# A nanobody against a cyanobacterial response regulator

The target is a response regulator from Cyanophyceae.

Target sequence: MILILENDPAFRKSLTTWLVLEGFSVQAAGDGITGLQLIQSQHPDAVICDLDLPKLNGLDVLKALRQNASVADTAFLLMSSNPNDKMRCQAQKLGANGFLEKRRMWNQLSLILKSCLSNQS

Starting nanobody, numbered sequentially along its chain: QVQLQESGGGSVQPGGSLTLSCAASGYTFSTNDSGWFRQAPGKENEGVAAIHVDFPGPTYADSVKGRFTISRDNAKDTVYLRMNSLKPEDTAIYYCASVDDYSGGYIGKLYWGQGTQVTVSS

In silico complex, binder last:
């Protein structure tokens, strides 16, 4: 199961649609606190998380996930509309498995997810 | 009871064109995202194109961008996939799919049809 954390309902729905067409099982949430609750309760195989989330931003979700032993190894992809090298460096230091640009991610997303999930076996 | 029915498949030579149609009964496309996925024998599902109700513009796989066009006719509850410049690697069973409106942490429900075969060979 793939968990999407994204506050924009239109992008959240569109990304859900695409992943479901690609054959993934998908669940989604609109904020970082709900997202963290779902990570802990559902144990997703991977998380795709917007950096700019309300309540608890994407870096804070990643920090909390990596500090929780029961879910610390969960594949975690950050995404941003306007990524820069500082953001990528921060994400890498915190243990993100990838950092994606939202406009360009569609074409690479299935491959990146399959790569992350196969490394967990 | 939702039913989706694909039509328009067939055999063509490389460089040929086909248009697939998907008609819905017991369901409307105007309120839900819709799309096409395909499956070649022994391969995983591949998303081909999606048309969104709340997000501007369709989404296409890189492998079909510029060659395929998805469209929707809400008056007829029909989704189309116009396929131009067909290649042998486009050979697959093509499925029409619809995903109902997702909100608040719920999983979107996928509906799909029986599929239509597209064969591209010289």

All structures and binding effects described here are computed predictions, and none has been measured.

## CDR2 and the target helix around Ser14 and Trp18

The first mutant, H52Y in the binder's CDR2 loop, scores above the starting design. His52 lies against the target's Ser14, whereas Tyr52 reaches both Ser14 and Thr17, about one helical turn apart. The longer aromatic side chain probably helps by covering more of that helix. Changes elsewhere may also count: the binder's Asp101 meets target Lys13, its Tyr106 forms a backbone-to-backbone hydrogen bond with target Ala28, and its Phe37 leaves target Leu21. This mutant becomes the reference, the best design so far, on which new mutations are made.

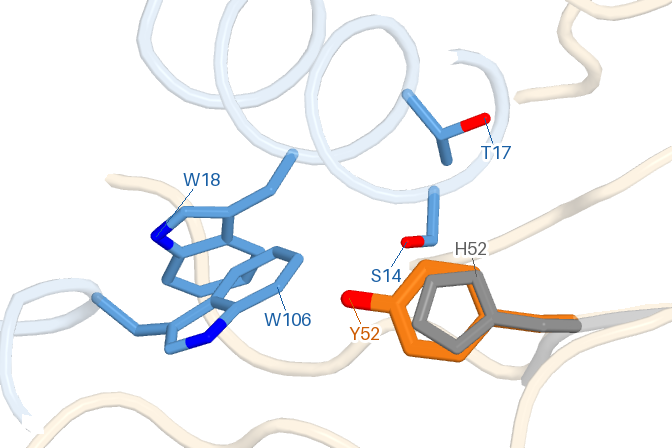
H52Y is shown with the old side chain in gray, the new one in orange, and target residues Ser14, Thr17, Trp18 and Trp106 in blue. The close-ups each come from a single predicted structure, whose polar contacts are dashed; only those that persist from model to model count as bonds in the text.

A50W, also in CDR2, is predicted to be very harmful. The methyl group of Ala50 rests on the target's Trp18, and with tryptophan in its place the binder can no longer be positioned reliably. A likely reason is that the large ring does not fit where the two proteins approach so closely. Ala50 stays.

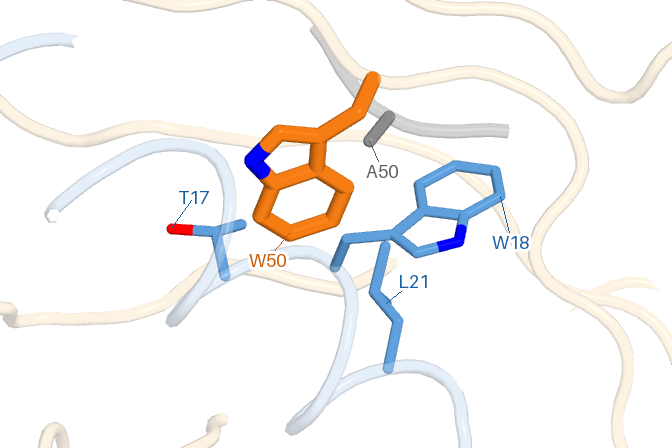
A50W is shown beside target Thr17, Trp18 and Leu21.

A mutant combining Y52R in CDR2 with S103T and Y106H in CDR3 scores far below the reference. It replaces Tyr52 on the target helix and Tyr106, which lies against target Arg12, Ala28 and Ala29; the binder's Ser103 has no consistent partner. Losing two tyrosine rings could cost considerable packing, but the mutant gives no dependable complex, and this comparison cannot separate the three mutations. None is kept.

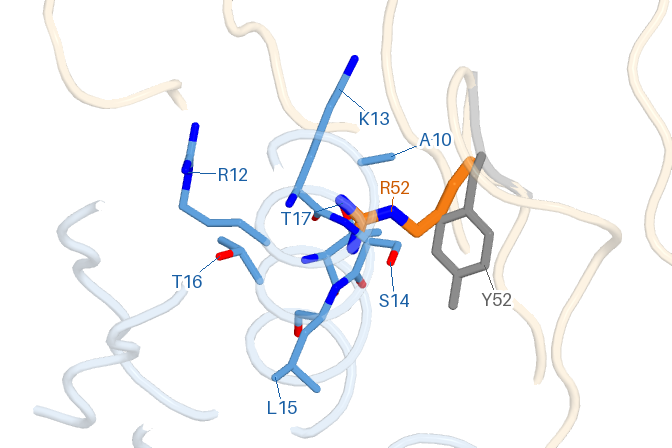
Y52R appears near target Lys13, Ser14 and Thr17, with the mutant laid onto the reference pose.

## The loops around target Lys13, Thr16 and Thr17

The CDR2 mutation D54N is expected to hurt. In the reference, Asp54 forms a salt bridge with the target's Lys13, while Asn54 only grazes target Ala10. Asparagine is about the size of aspartate but neutral, so the lost charge is the simplest explanation. Asp54 is retained.

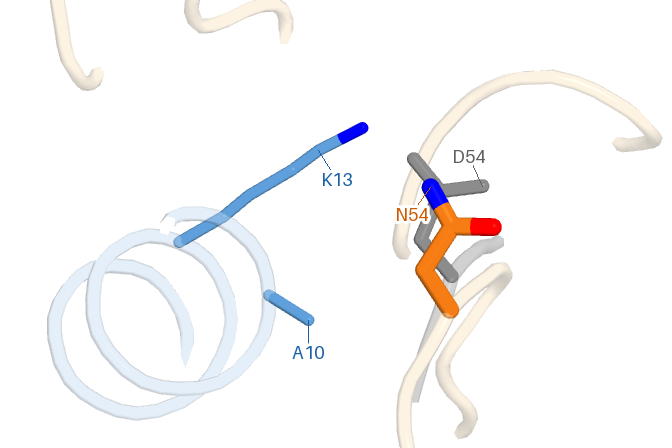
D54N is drawn with target Ala10 and Lys13.

With G105I in CDR3, the nanobody is predicted to bind worse. The backbone of Gly105 hydrogen-bonds to target Thr16, and Ile105 gives up that bond for a marginal contact with target Ala28. Glycine allows backbone angles that a branched residue disfavors, so the loop may need to change shape to accept isoleucine. The reference stands.

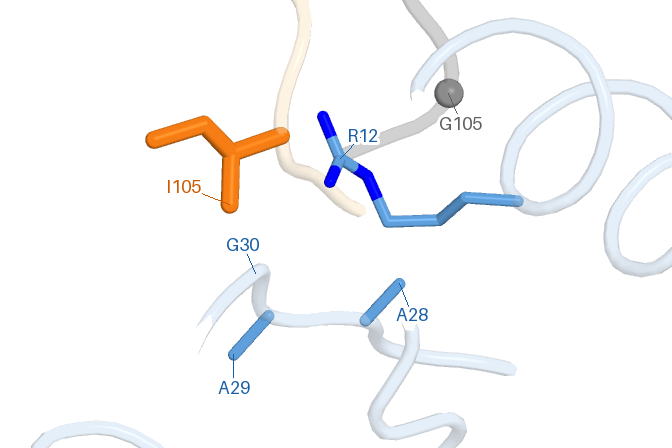
G105I is shown near target Arg12, Ala28, Ala29 and Gly30, with the old binder laid onto the new pose.

The CDR2 mutant A50I is far inferior by the score and is dropped. Where alanine sits against target Trp18, isoleucine leaves the complex without a convincing arrangement. A hydrophobic side chain normally suits a tryptophan neighbor, which suggests that the trouble is size or branching.

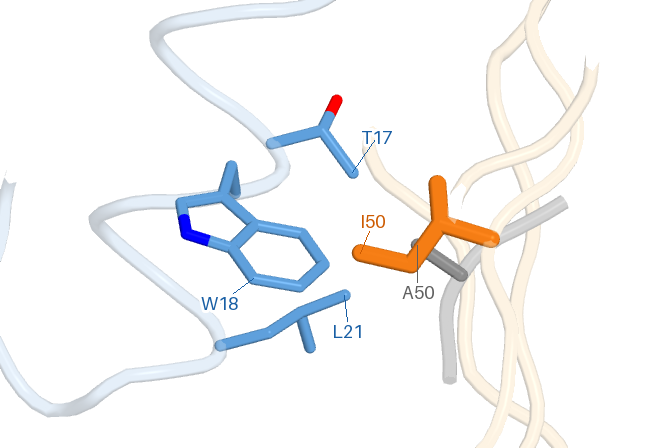
A50I appears with target Thr17, Trp18 and Leu21.

D54Y in CDR2 is expected to hurt greatly. It removes the carboxylate that pairs with target Lys13, and no trustworthy binding mode emerges. Asparagine also removes that charge but costs less, so the bulky ring probably adds a problem of its own. The aspartate remains.

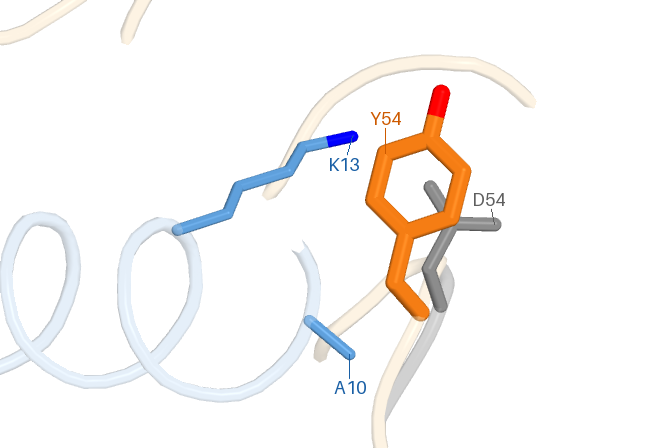
D54Y is shown by target Ala10 and Lys13, with the mutant superimposed on the reference pose.

In CDR1, D33A scores far below the reference and is discarded. Asp33 lies against target Lys13 and Thr17 and hydrogen-bonds to the latter. An alanine side chain cannot make that bond, and the mutant's position on the target is uncertain. Asp33 may therefore act as a polar anchor on the helix.

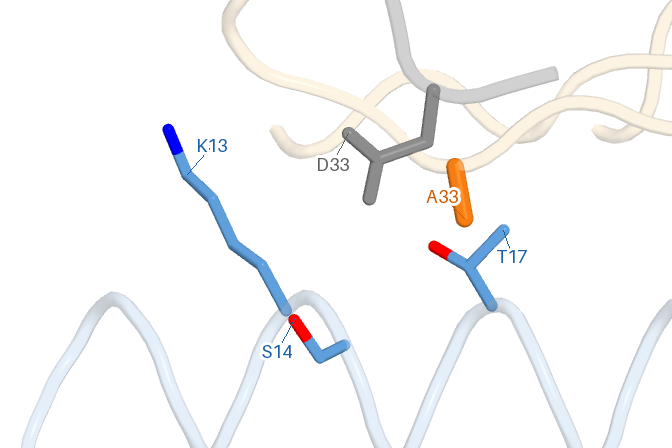
D33A is drawn with target Lys13, Ser14 and Thr17.

Together, A50I in CDR2 and D101W and G105Q in CDR3 are predicted to be very harmful. In the reference, these positions supply the contact with target Trp18, a salt bridge to target Lys13 and the backbone bond to target Thr16, respectively. The mutant has no reliable pose and is set aside. Since A50I alone produces a large drop, the result says little about the other two mutations.

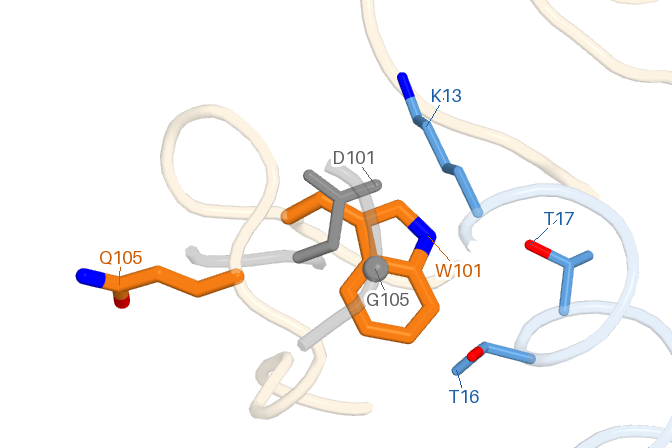
D101W and G105Q appear near target Lys13, Thr16 and Thr17, with the mutant laid onto the reference pose.

A mutant with one change in each CDR, D33S, D54I and V99I, is predicted to bind much worse. It replaces the aspartates that bond to target Thr17 and Lys13, and enlarges Val99, which touches target Thr17 and Val20. No credible complex results. The earlier single mutants make the lost aspartates plausible causes, although their shares are unknown. The reference is unchanged.

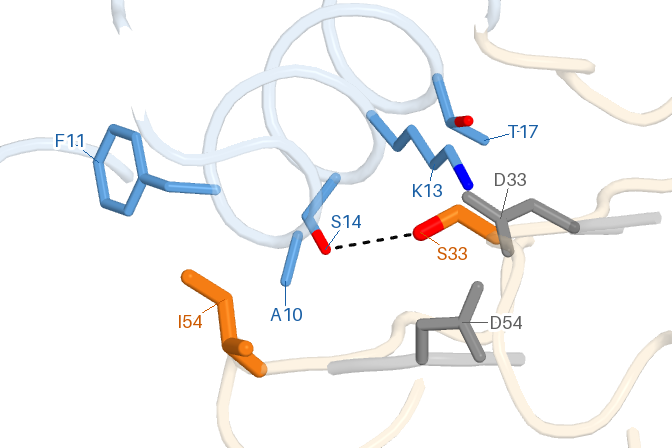
D33S and D54I are shown with target Ala10, Phe11, Lys13, Ser14 and Thr17.

## The helix face from target Ala10 to Leu21

A50S in CDR2 scores far below the reference, so alanine stays. Serine adds only a hydroxyl to the side chain facing target Trp18, yet the binder loses its well-defined placement. Bulk alone is a weak explanation here. Burying a polar group without a hydrogen-bond partner may also be costly.

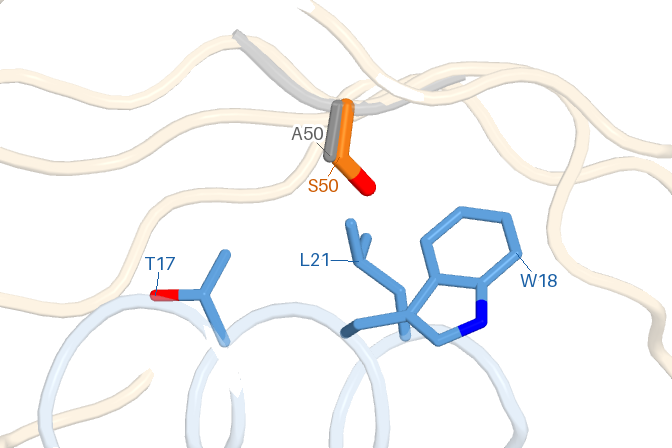
A50S is drawn near target Thr17, Trp18 and Leu21, with the mutant overlaid on the reference pose.

The CDR1 mutation D33Y is predicted to be strongly harmful and is not kept. A large ring replaces the short acid that contacts target Lys13 and bonds to Thr17, leaving no dependable model of the interface. Tyrosine can form hydrogen bonds, but its hydroxyl lies much farther from the backbone. Taken with D33A, this suggests that aspartate's reach and polarity both matter.

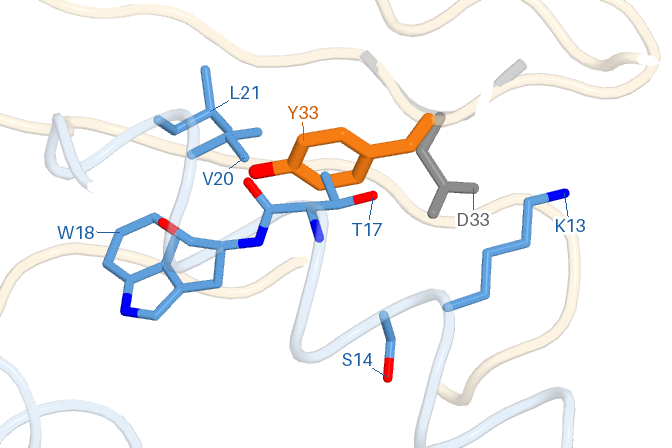
D33Y appears among target Lys13, Ser14, Thr17 and Trp18, with the mutant laid onto the reference pose.

By the score, the CDR2 mutant A50L is far inferior. Exchanging the methyl on target Trp18 for leucine again leaves the binding mode unresolved. Leucine branches farther from the backbone than isoleucine, so moving the branch is no remedy. All four replacements fit the idea of a tight, nonpolar space, and Ala50 remains.

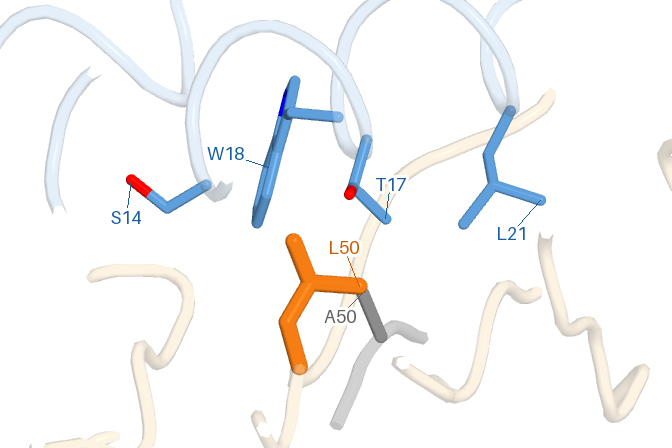
A50L is shown with target Ser14, Thr17, Trp18 and Leu21.

F55N, farther along CDR2, is expected to hurt severely. Phe55 nestles among target Ala10, Phe11, Ser14 and Trp106, a largely hydrophobic patch that joins distant parts of the target sequence. The asparagine mutant cannot be placed with confidence, plausibly because a small amide cannot cover this patch as a phenyl ring does. Phe55 is retained.

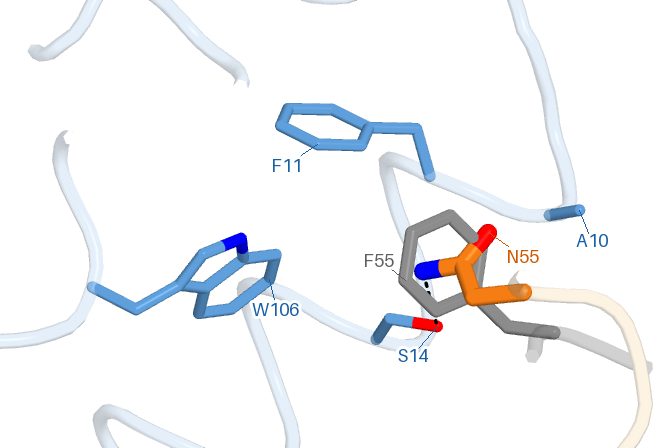
F55N is drawn with target Ala10, Phe11, Ser14 and Trp106.

## CDR3, the helix and the target strand at Val26 to Ala28

The CDR3 combination Y106W, G108K and L110N scores below the reference. Trp106 lies against target Gln27, Leu38 and Gln42, giving up tyrosine's contacts with Arg12, Ala28 and Ala29 and its backbone bond. Lys108 loses glycine's faint contacts with target Thr16 and Val26, and Asn110 only brushes the target Val20 that leucine covers.

There are gains too: the binder's Gly105 takes over the backbone bond to target Ala28, its Ile107 meets target Thr16, and its Phe37 returns to target Leu21. The loop seems to settle differently, with new contacts that do not repay the losses. No single mutation can be blamed, and none is carried forward.

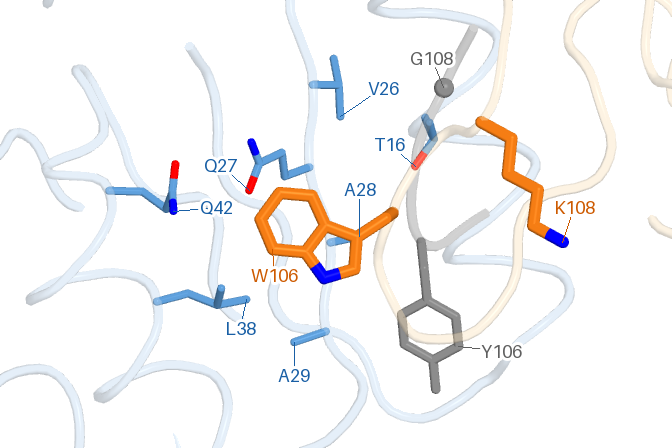
Y106W and G108K appear with target Thr16, Val26, Gln27, Ala28, Leu38 and Gln42.

D101H in CDR3 is predicted to be helpful. Asp101 forms a salt bridge with target Lys13. His101 still lies against that lysine, hydrogen-bonds to its backbone, and also touches target Thr16 and bonds to Thr17. The imidazole ring offers a flat surface along with hydrogen-bonding nitrogens, which together appear to outweigh the lost charge pair. The mutant, carrying H52Y and D101H, becomes the reference.

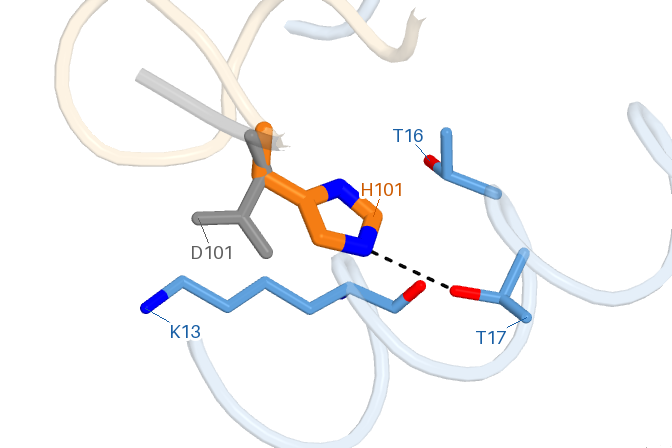
D101H is shown with target Lys13, Thr16 and Thr17.

Adding V99I, Y106N and I107P in CDR3 gives a mutant that is superior by the score. Val99 touches only target Thr17 in the current reference, while the larger Ile99 also reaches Val20. Asn106 gives up tyrosine's packing around target Arg12, Ala28 and Ala29, but rests on Gln27 and hydrogen-bonds to the Ala28 backbone. Position 107 stays peripheral, with isoleucine skimming target Val26 and Gln27, and proline skimming Thr16 and Val26.

Elsewhere, the binder's Phe37 regains target Leu21, and its Tyr102 bonds to target Lys13. Fuller hydrophobic packing and a loop stiffened by proline are both possible explanations, but the credit belongs to the set. All three mutations enter the reference.

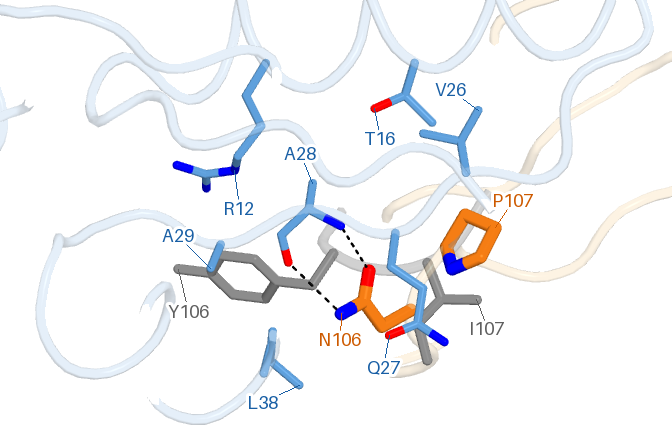
Y106N and I107P are drawn with target Arg12, Thr16, Val26, Gln27 and Ala28.

## CDR2 opposite target Ser14 and Thr17

With Y52R alone, the nanobody is predicted to bind far worse than this reference. Tyr52 spans target Ser14 and Thr17, whereas the arginine mutant has no clear position on the target. A flexible, charged chain may cover this surface less well than a histidine or tyrosine ring, and the nearby target Lys13 could repel it. Y52R may thus also explain the drop in the earlier triple mutant that contains it, though the background differs. Tyr52 stays.

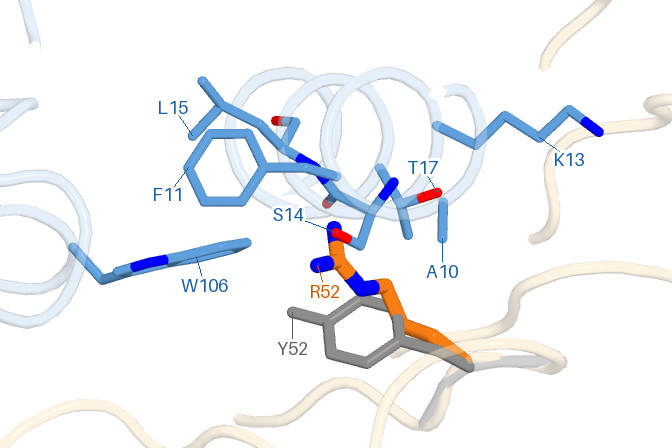
Y52R appears near target Lys13, Ser14, Thr17 and Trp106, with the mutant laid onto the reference pose.

## The whole interface

The best design carries H52Y, V99I, D101H, Y106N and I107P. It scores far above the starting nanobody, and its interface is predicted with moderate confidence.

Final sequence: QVQLQESGGGSVQPGGSLTLSCAASGYTFSTNDSGWFRQAPGKENEGVAAIYVDFPGPTYADSVKGRFTISRDNAKDTVYLRMNSLKPEDTAIYYCASIDHYSGGNPGKLYWGQGTQVTVSS

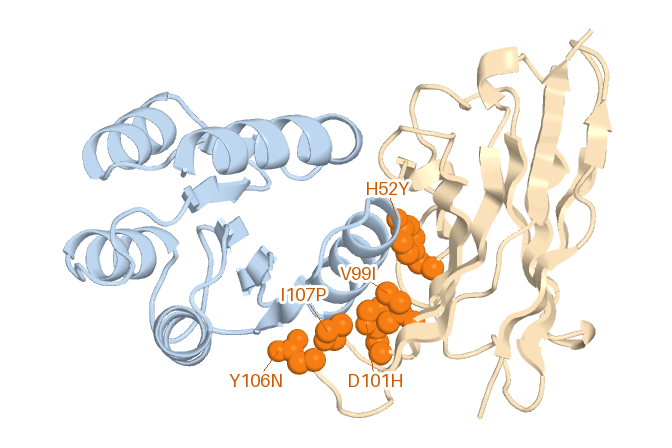
The final complex shows the target in pale blue and the binder in pale orange, with side chains that differ from the start as orange spheres.

The predictions favor a binder that fits closely along the target helix from Ala10 to Leu21. Target Thr17 is the hub, forming hydrogen bonds with the binder's Asp33 and His101 while the binder's Tyr52 and Ile99 lie against it. The framework extends the interface, pairing Phe37, Glu44, Gly47 and Asp62 with target Leu21, Lys114, Glu22 and Asn107, respectively. These contacts, like that of the binder's Thr59 with target Trp18, are untested by mutation.

In CDR1 and CDR2, the preferred residues are a short acid at 33, alanine at 50, tyrosine at 52 and a hydrophobic ring at 55. Aspartate is also preferred at 54 where tested, although its salt bridge is not among the final design's contacts. In CDR3, the predictions favor histidine at 101, glycine at 105, and Ile99, Asn106 and Pro107 as a group, with a hydrogen bond to the target strand at Ala28.

They disfavor added bulk or polarity at binder position 50, arginine at 52, a small polar residue at 55, isoleucine at 105, and loss of the aspartate at 33 or 54. Overall, they favor preserving the anchors at 33, 50 and 55 while nearby side chains cover more of the target helix.